Interviewer: The target is a Crp/Fnr family transcriptional regulator from the Bacteroidota/Chlorobiota group.

Target sequence: MIVFDQYIKALLPTISENELQIFKSAGEFLKLRRKEKILTEGAIFSAKIYVQNGLLRNYSISDNGQEHIMKFTDAGSWTTDPESFYGGTPSKYNIEAIENSELILFEKEKFESLKTEIPIINALTESIISSTAQLNQNRLLLNLSATPEEKYIDFIQQYADIFPRIPMHMIASYLGISRETLTRVRQNLLVGR

Starting minibinder: MDIGEFLLSISDEELEEMIEEAAREYARALKEAGYSDEEIEELSERLKEYLRFAAEIIKINYF

In silico complex, binder last:
Amino acid sequence: MIVFDQYIKALLPTISENELQIFKSAGEFLKLRRKEKILTEGAIFSAKIYVQNGLLRNYSISDNGQEHIMKFTDAGSWTTDPESFYGGTPSKYNIEAIENSELILFEKEKFESLKTEIPIINALTESIISSTAQLNQNRLLLNLSATPEEKYIDFIQQYADIFPRIPMHMIASYLGISRETLTRVRQNLLVGR
Amino acid sequence: MDIGEFLLSISDEELEEMIEEAAREYARALKEAGYSDEEIEELSERLKEYLRFAAEIIKINYF
Repeated sequence: MIVFDQYIKALLPTISENELQIFKSAGEFLKLRRKEKILTEGAIFSAKIYVQNGLLRNYSISDNGQEHIMKFTDAGSWTTDPESFYGGTPSKYNIEAIENSELILFEKEKFESLKTEIPIINALTESIISSTAQLNQNRLLLNLSATPEEKYIDFIQQYADIFPRIPMHMIASYLGISRETLTRVRQNLLVGR
Repeated sequence: MDIGEFLLSISDEELEEMIEEAAREYARALKEAGYSDEEIEELSERLKEYLRFAAEIIKINYF
């Protein structure tokens, strides 16, 4: 669990207590049970989600019923569907709890109003955008050139805190490899230790 | 302009057109380099698949 106050004070240490309370008051607390969706594919989603506790995934389902996981989000991180949020279009993704989760939702209009009233919040946005650029580059490079072994090792390193909480078939979906391949890779790494 | 902001500002149709144009430019370069028509088609399709994946990764992670 990473309580919103602690998260904001760590990222924006100069935020006043009054500003922090205004920011918090714009958010709506929500509990989501394991396997419940906050976003169903095809719906318009106009909120940013802060994960205070739990674990979420963003995924699509292909015509043959296969899941394609694009993103995992754990405590202290944010998710949404940016195309739907900024464009007002039907989402291509589901957002679903992998485990029981405690979320804070910020509706688009309220969040945009906050950035005007509390300009320091723009530094939060910039920090999040900057930090994800490196992760995007790394993920694209791995997709282009990495072996299944390299992908799995990188995943364990990038997601060390949540890796044991994610079922193998979801890890395989996220890495773009078969479950059989992932099983073989794990076995080979344990033997070659 | 940030690449994520740009990708969110265009339609799926506009994005697909840009990907197709990049693949045509790549195909021309491959032909000049002496690749066969079969190799050019395979490599151009792989480039388009990669670019579609890249766009989705950048967009889904935009804040």

Designer: All structures and binding effects here are computed estimates, untested by experiment.

Interviewer: Take Phe53→Ile, Glu56→Gln and Ile57→Phe, in the binder's third helix. On the target, Phe53 touches Leu140 and Asn143, Glu56 pairs with Lys92 and Tyr93, and Ile57 meets Met70, Asn136, Arg139 and Leu140. Is tighter binding predicted?

Designer: No, the prediction is much weaker binding, with no reliable placement on the target. Losing the salt bridge to Lys92 or crowding position 57 could be responsible.

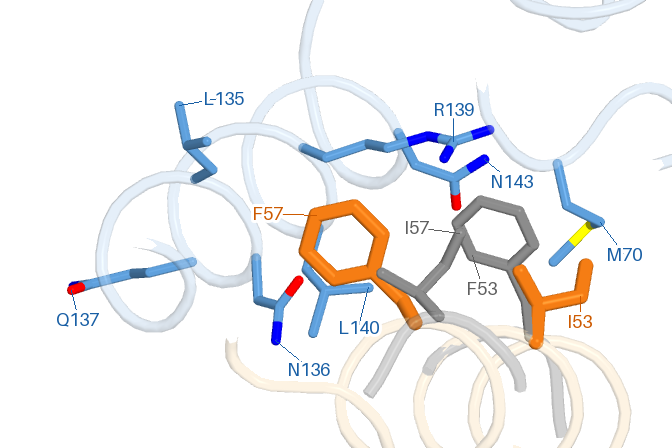
Ile57→Phe and Phe53→Ile overlaid on the reference near target Met70 and Leu140, with old side chains gray, new ones orange and target residues blue. Dashes in these pictures mark polar contacts in a single prediction; the discussion ignores those that don't recur across predictions.

Interviewer: Would Tyr50→Phe with Ala54→Leu be expected to bind less well? Tyr50 hydrogen-bonds to target Leu140's backbone and touches Leu144, while Ala54 rests on Leu140.

Designer: Yes, less well in the model, and its position is uncertain. Phenylalanine lacks the hydroxyl, and leucine may not fit where alanine does.

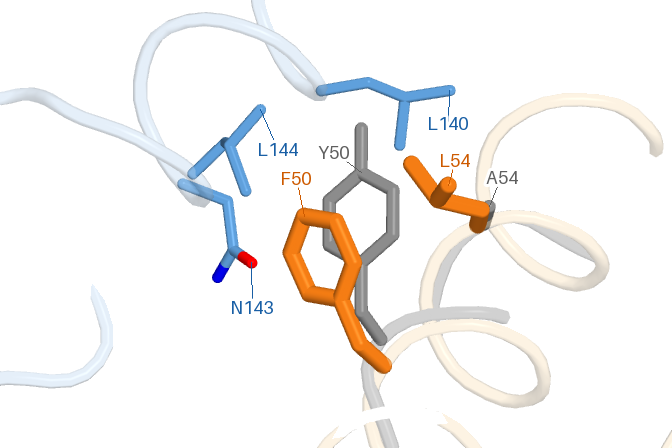
Tyr50→Phe and Ala54→Leu overlaid near target Leu140, Asn143 and Leu144.

Interviewer: Is the target predicted to be bound less tightly after Phe53→Met, Ile58→Met and Tyr62→Trp? Phe53 and Ile58 both touch target Leu140, and Tyr62, in the tail, lies against target Pro82, Tyr86 and Ile129.

Designer: Yes, far less tightly by prediction, with no dependable pose. These are all hydrophobic side chains, so shape may matter beyond greasiness.

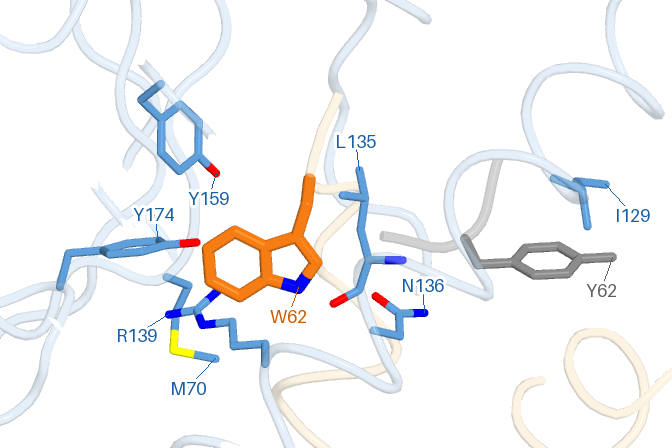
Tyr62→Trp overlaid near target Ile129, Asn136 and Arg139.

Interviewer: Is Ile58→Gln with Phe63→Glu an upgrade or a downgrade? Besides Ile58's contact with target Leu140, the terminal Phe63 nestles among target Lys48, Trp78, Phe111, Thr125 and Ile128.

Designer: A large predicted downgrade, without a convincing complex. A carboxylate probably suits that mostly nonpolar pocket poorly, though the glutamine may contribute.

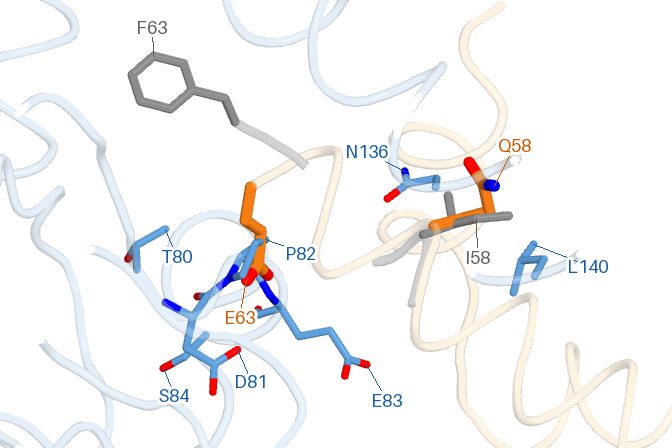
Phe63→Glu and Ile58→Gln overlaid near target Pro82, Glu83 and Leu140.

Interviewer: Would Phe53→Val with Ile57→Lys make the binder better? Both old residues lean on the target helix around Leu140, and Ile57 also touches target Met70.

Designer: Probably, yes, and this mutant becomes the reference. Val53 makes no lasting contact, while Lys57 lies against target Met70 and Tyr174 and hydrogen-bonds to Tyr174's backbone. Binder Ile60 gains target Asn58 and Lys71, and binder Asn61 reaches Lys71 too. Two contacts go, Ala54's with target Leu140 and Asn61's with target Asn136. Lysine's long stem and polar tip plausibly help, though the mutations come together.

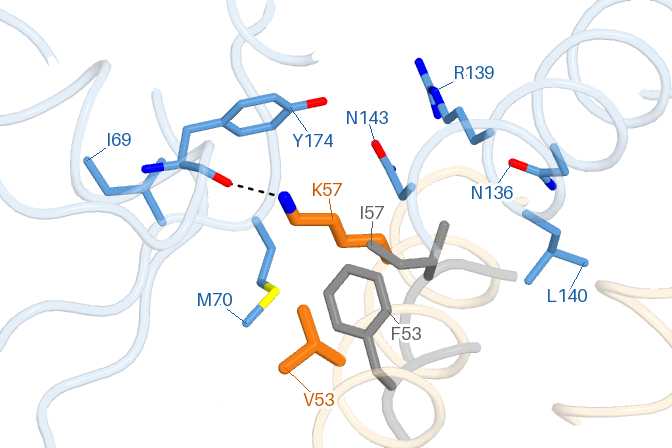
Ile57→Lys and Phe53→Val near target Met70, Leu140 and Tyr174.

Interviewer: Briefly, Leu8→Ala with Tyr50→Ser, and binding? Leu8, in the first helix, covers target Pro82 and Glu83. Tyr50 now hydrogen-bonds to the backbone of target Leu140 and Leu144.

Designer: The model has it badly impaired and cannot place the binder reliably. Shortening both side chains may strip support from two separate patches.

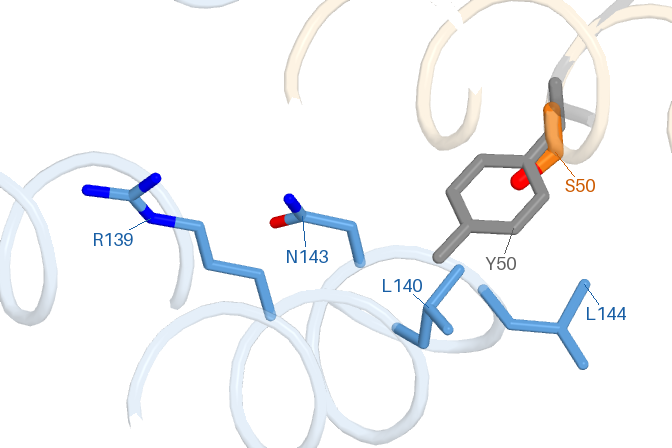
Tyr50→Ser overlaid near target Leu140, Asn143 and Leu144.

Interviewer: Does Glu32→Ala bind more tightly in the model? Glu32, in the second helix, has no regular contact with the target.

Designer: No, predicted binding is essentially unchanged. Alanine makes no lasting contact either, which probably explains it. The reference keeps Glu32.

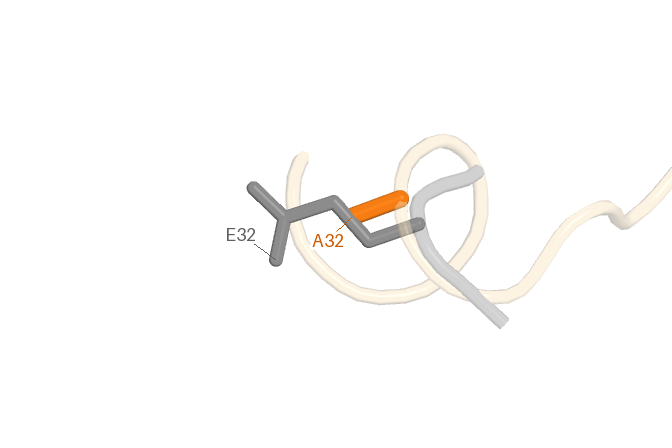
Glu32→Ala, with no target residue close enough to show.

Interviewer: Would Tyr50→Asn be expected to bind less well? It replaces the ring lying on target Asn143 and Leu144.

Designer: No, it is predicted to bind better, and it is carried forward. Asn50 touches target Asn143 and hydrogen-bonds to its backbone. Binder Ile3, Leu51 and Ala54 gain contacts with target Asn136, Leu144 and Leu140, respectively. The compact amide may let the helices settle closer while still supplying a hydrogen bond.

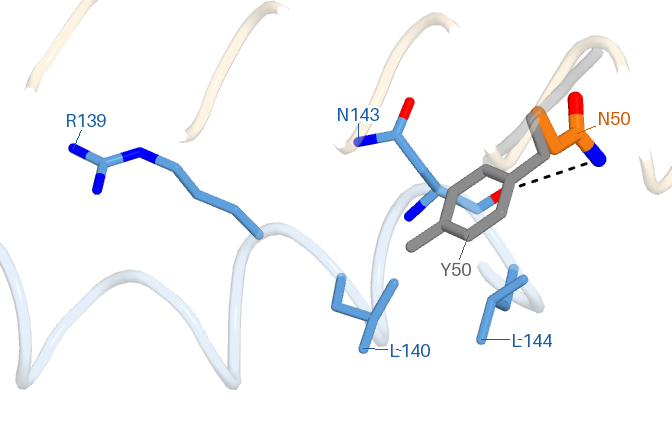
Tyr50→Asn near target Leu140, Asn143 and Leu144.

Interviewer: Will the modeled target be held less tightly after Leu8→Ile, Asn50→Leu and Asn61→Asp? Leu8 touches target Pro82 and Glu83, while Asn50 and Asn61 hydrogen-bond to target Asn143 and Arg139, respectively.

Designer: Yes, much less tightly in the prediction, with no trustworthy pose. Leucine's side chain cannot replace Asn50's hydrogen bond, but the other mutations could matter as much.

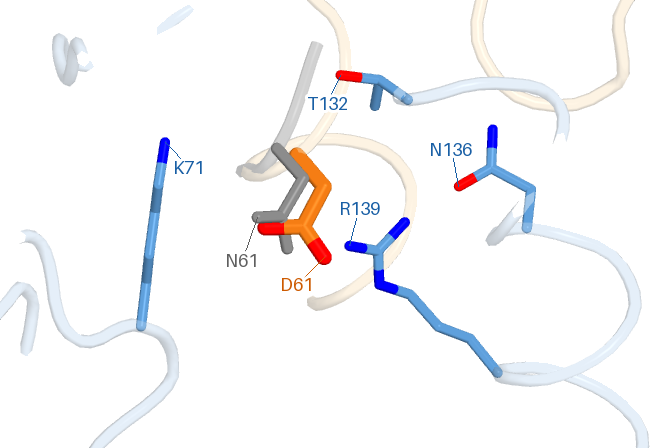
Asn61→Asp overlaid near target Lys71, Asn136 and Arg139.

Interviewer: Is Gly4→Ser an upgrade or a downgrade? Gly4, in the first helix, just grazes target Asn136.

Designer: A large computed downgrade. Serine also only grazes it, but binder Asp2, Ile3 and Ile58 lose target Ala133, Asn136 and Arg139, respectively. Even a small side chain here may nudge the binder out of position.

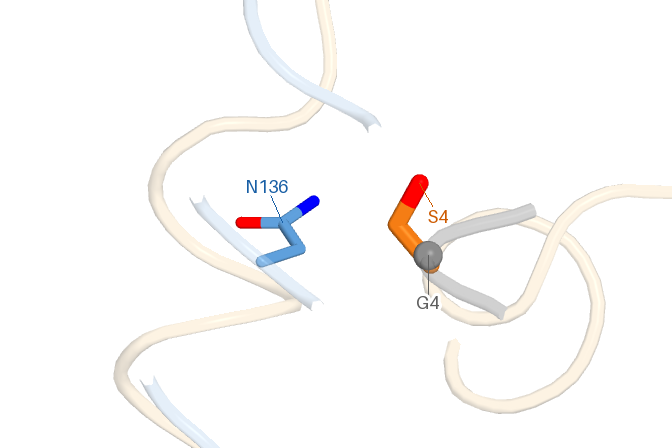
Gly4→Ser beside target Asn136.

Interviewer: Would Asn50→Asp with Glu56→Pro improve the binder? Asn50 bonds to target Asn143's backbone, and Glu56 to target Lys92 and Tyr93.

Designer: Probably not; it looks far worse, with no clear docking position. Proline tends to break helices and cannot form the salt bridge, while aspartate lacks asparagine's side-chain hydrogen-bond donor. Either could be the cause.

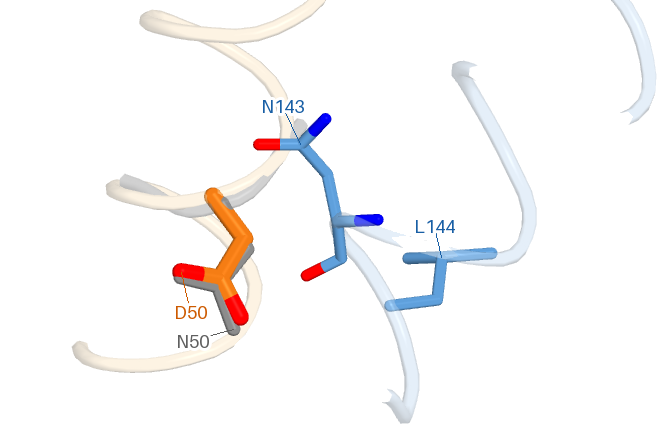
Asn50→Asp overlaid near target Asn143 and Leu144.

Interviewer: Briefly, Tyr26→Asp, Ala29→Arg and Ser44→Thr, and binding? The first two sit in the second helix, the other in the third, and none steadily touches the target.

Designer: They improve predicted binding, and all three join the reference. The new residues also stay clear of the target, so contacts don't explain the gain. An effect on the binder's own fold is possible.

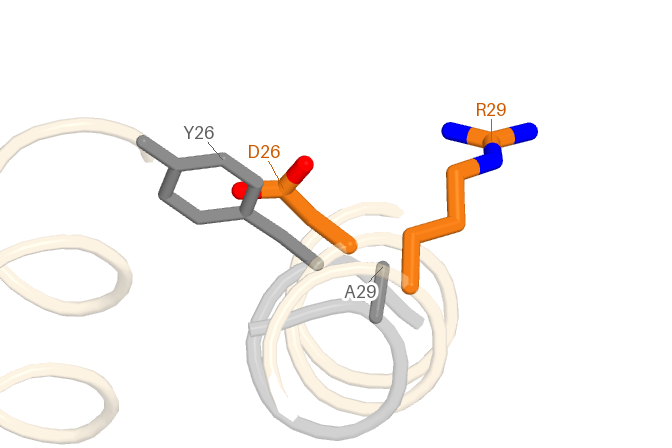
Tyr26→Asp and Ala29→Arg, with no target residue close enough to show.

Interviewer: Is Lys57→Ala predicted to bind more tightly? Lys57 touches target Met70 and bonds to Tyr174's backbone.

Designer: No, modeled binding is far weaker, and the pose becomes unreliable. This single mutation suggests that the lysine matters, presumably because alanine offers neither its reach nor its amino group.

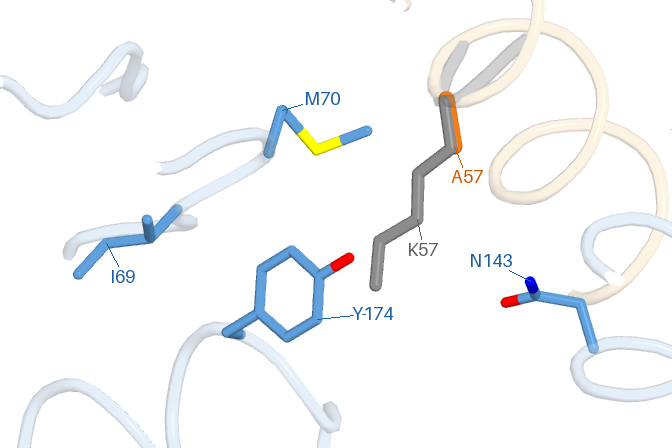
Lys57→Ala overlaid near target Met70 and Tyr174.

Interviewer: Would Asn61→Trp bind less well in the model? Asn61 touches target Lys71 and hydrogen-bonds to Arg139.

Designer: Yes, less well by prediction. Tryptophan touches both but loses the hydrogen bond. Binder Asp2, Asn50 and Phe63 also lose target Ala133, Leu144 and Ile129, respectively, so the bulky ring may shift the whole binder.

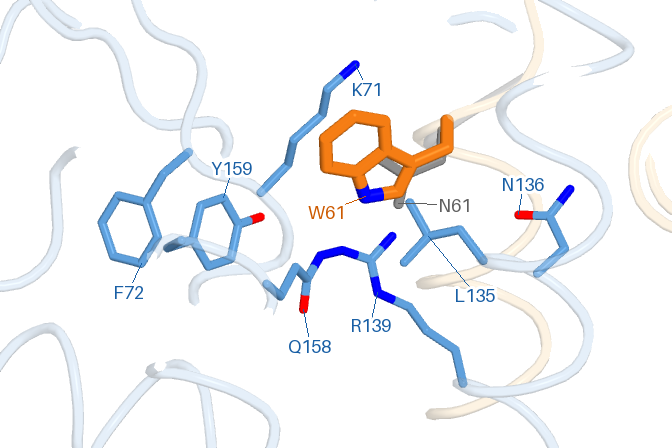
Asn61→Trp near target Lys71, Asn136 and Arg139.

Interviewer: Is the target expected to be bound less tightly after Tyr62→Arg? The tyrosine lies on target Pro82, Tyr86 and Ile129.

Designer: Yes, the model expects far looser binding and finds no convincing arrangement. That largely nonpolar patch probably prefers a flat ring to a flexible, charged chain.

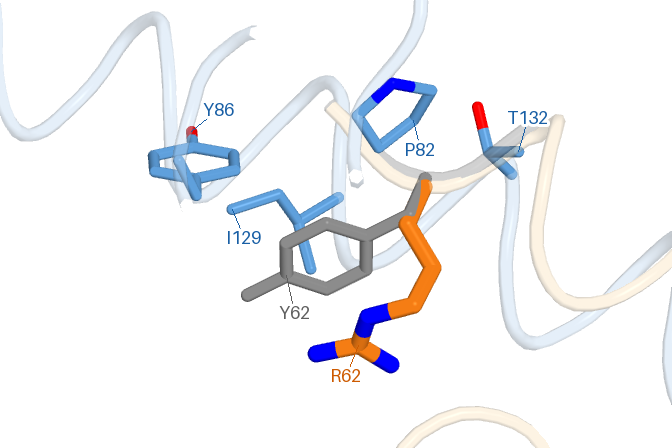
Tyr62→Arg near target Pro82, Tyr86 and Ile129.

Interviewer: Is Lys57→Leu with Asn61→Trp an upgrade or a downgrade? The old residues hydrogen-bond to target Tyr174 and Arg139, respectively.

Designer: A large predicted downgrade, with an uncertain pose. The drop exceeds that of Asn61→Trp alone, suggesting that leucine adds harm, perhaps because it cannot make lysine's hydrogen bond.

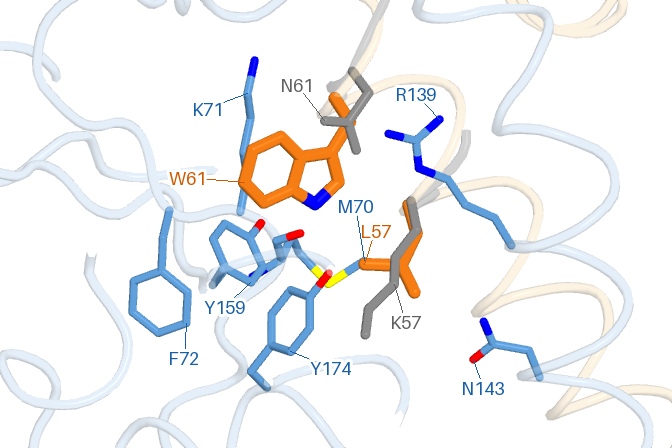
Asn61→Trp and Lys57→Leu overlaid near target Met70, Arg139 and Tyr174.

Interviewer: Would Ile58→His make the binder better? Ile58 now rests on target Asn136 and Arg139.

Designer: Probably not; it looks far worse. His58 hydrogen-bonds with target Asn136 and touches Leu140, but binder Ile3 loses Asn136, and binder Asn50 no longer nestles against target Asn143 and Leu144. The new bonds seem not to repay the disturbed fit.

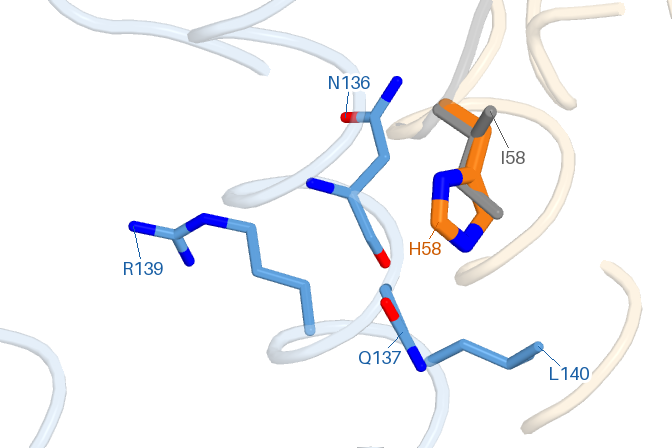
Ile58→His near target Asn136, Arg139 and Leu140.

Interviewer: Briefly, Val53→Leu, Ala54→Ile and Glu56→Asp, and binding? On the target, Val53 brushes Asn143, Ala54 touches Leu140 and Asn143, and Glu56 bonds to Lys92 and Tyr93.

Designer: They sharply impair predicted binding. Leu53 reaches target Met70 and Ile54 keeps alanine's partners, but Asp56 loses both bonds, probably being too short. Binder Asn50 loses its hydrogen bond, and Asp2 and Ile3 lose their target contacts. The blame cannot be pinned on one mutation.

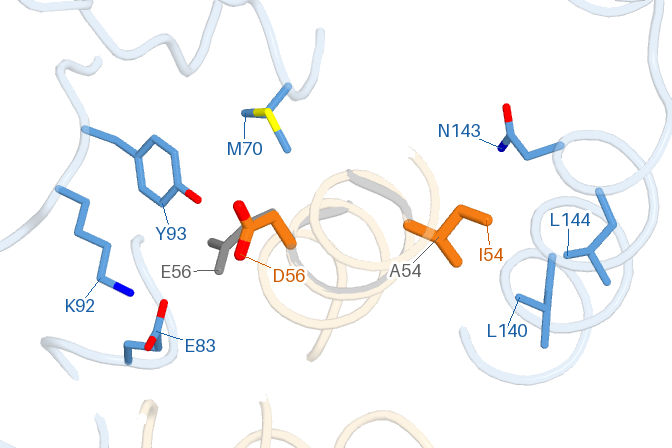
Glu56→Asp and Ala54→Ile near target Lys92, Tyr93 and Leu140.

Interviewer: Which design comes out best overall?

Designer: The one carrying Tyr26→Asp, Ala29→Arg, Ser44→Thr, Tyr50→Asn, Phe53→Val and Ile57→Lys. It is predicted to bind far better than the start, with a confidently modeled interface.

Final sequence: MDIGEFLLSISDEELEEMIEEAAREDARRLKEAGYSDEEIEELTERLKENLRVAAEKIKINYF

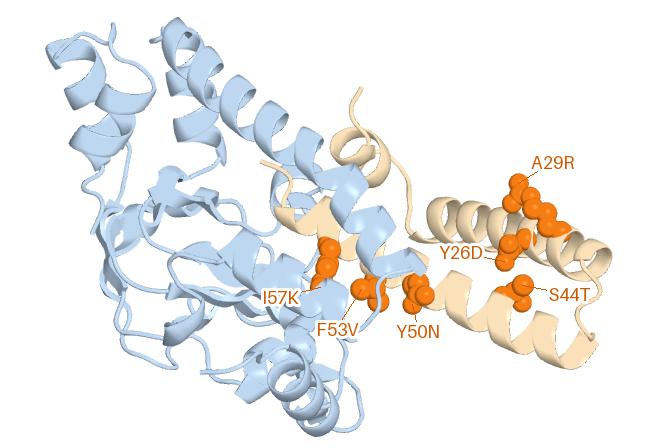
The final complex, with the target pale blue, the binder pale orange and side chains that differ from the start as orange spheres.

Interviewer: So what does this target want from a binder?

Designer: The predictions favor a closely fitted third helix with well-placed polar groups: Asn50 for target Asn143's backbone, Lys57 for Met70 and Tyr174, and Asn61 for Arg139. Around them they favor nonpolar Ile58 and Ile60, an aromatic Tyr62 against target Pro82, Tyr86 and Ile129, and no side chain at position 4.

The modeled interface also uses Phe63 in the pocket by target Trp78 and Phe111, Glu56 reaching target Lys92 and Tyr93, Leu8 on target Pro82, and a small Ala54, though these change only in combinations. Binder Asp12 and Lys59 add salt bridges to target Lys92 and Glu83, respectively, but are never varied.

The predictions argue against charge in place of the tail's rings, shortening Lys57, bulk at position 61, and gaining a hydrogen bond at the expense of the surrounding fit.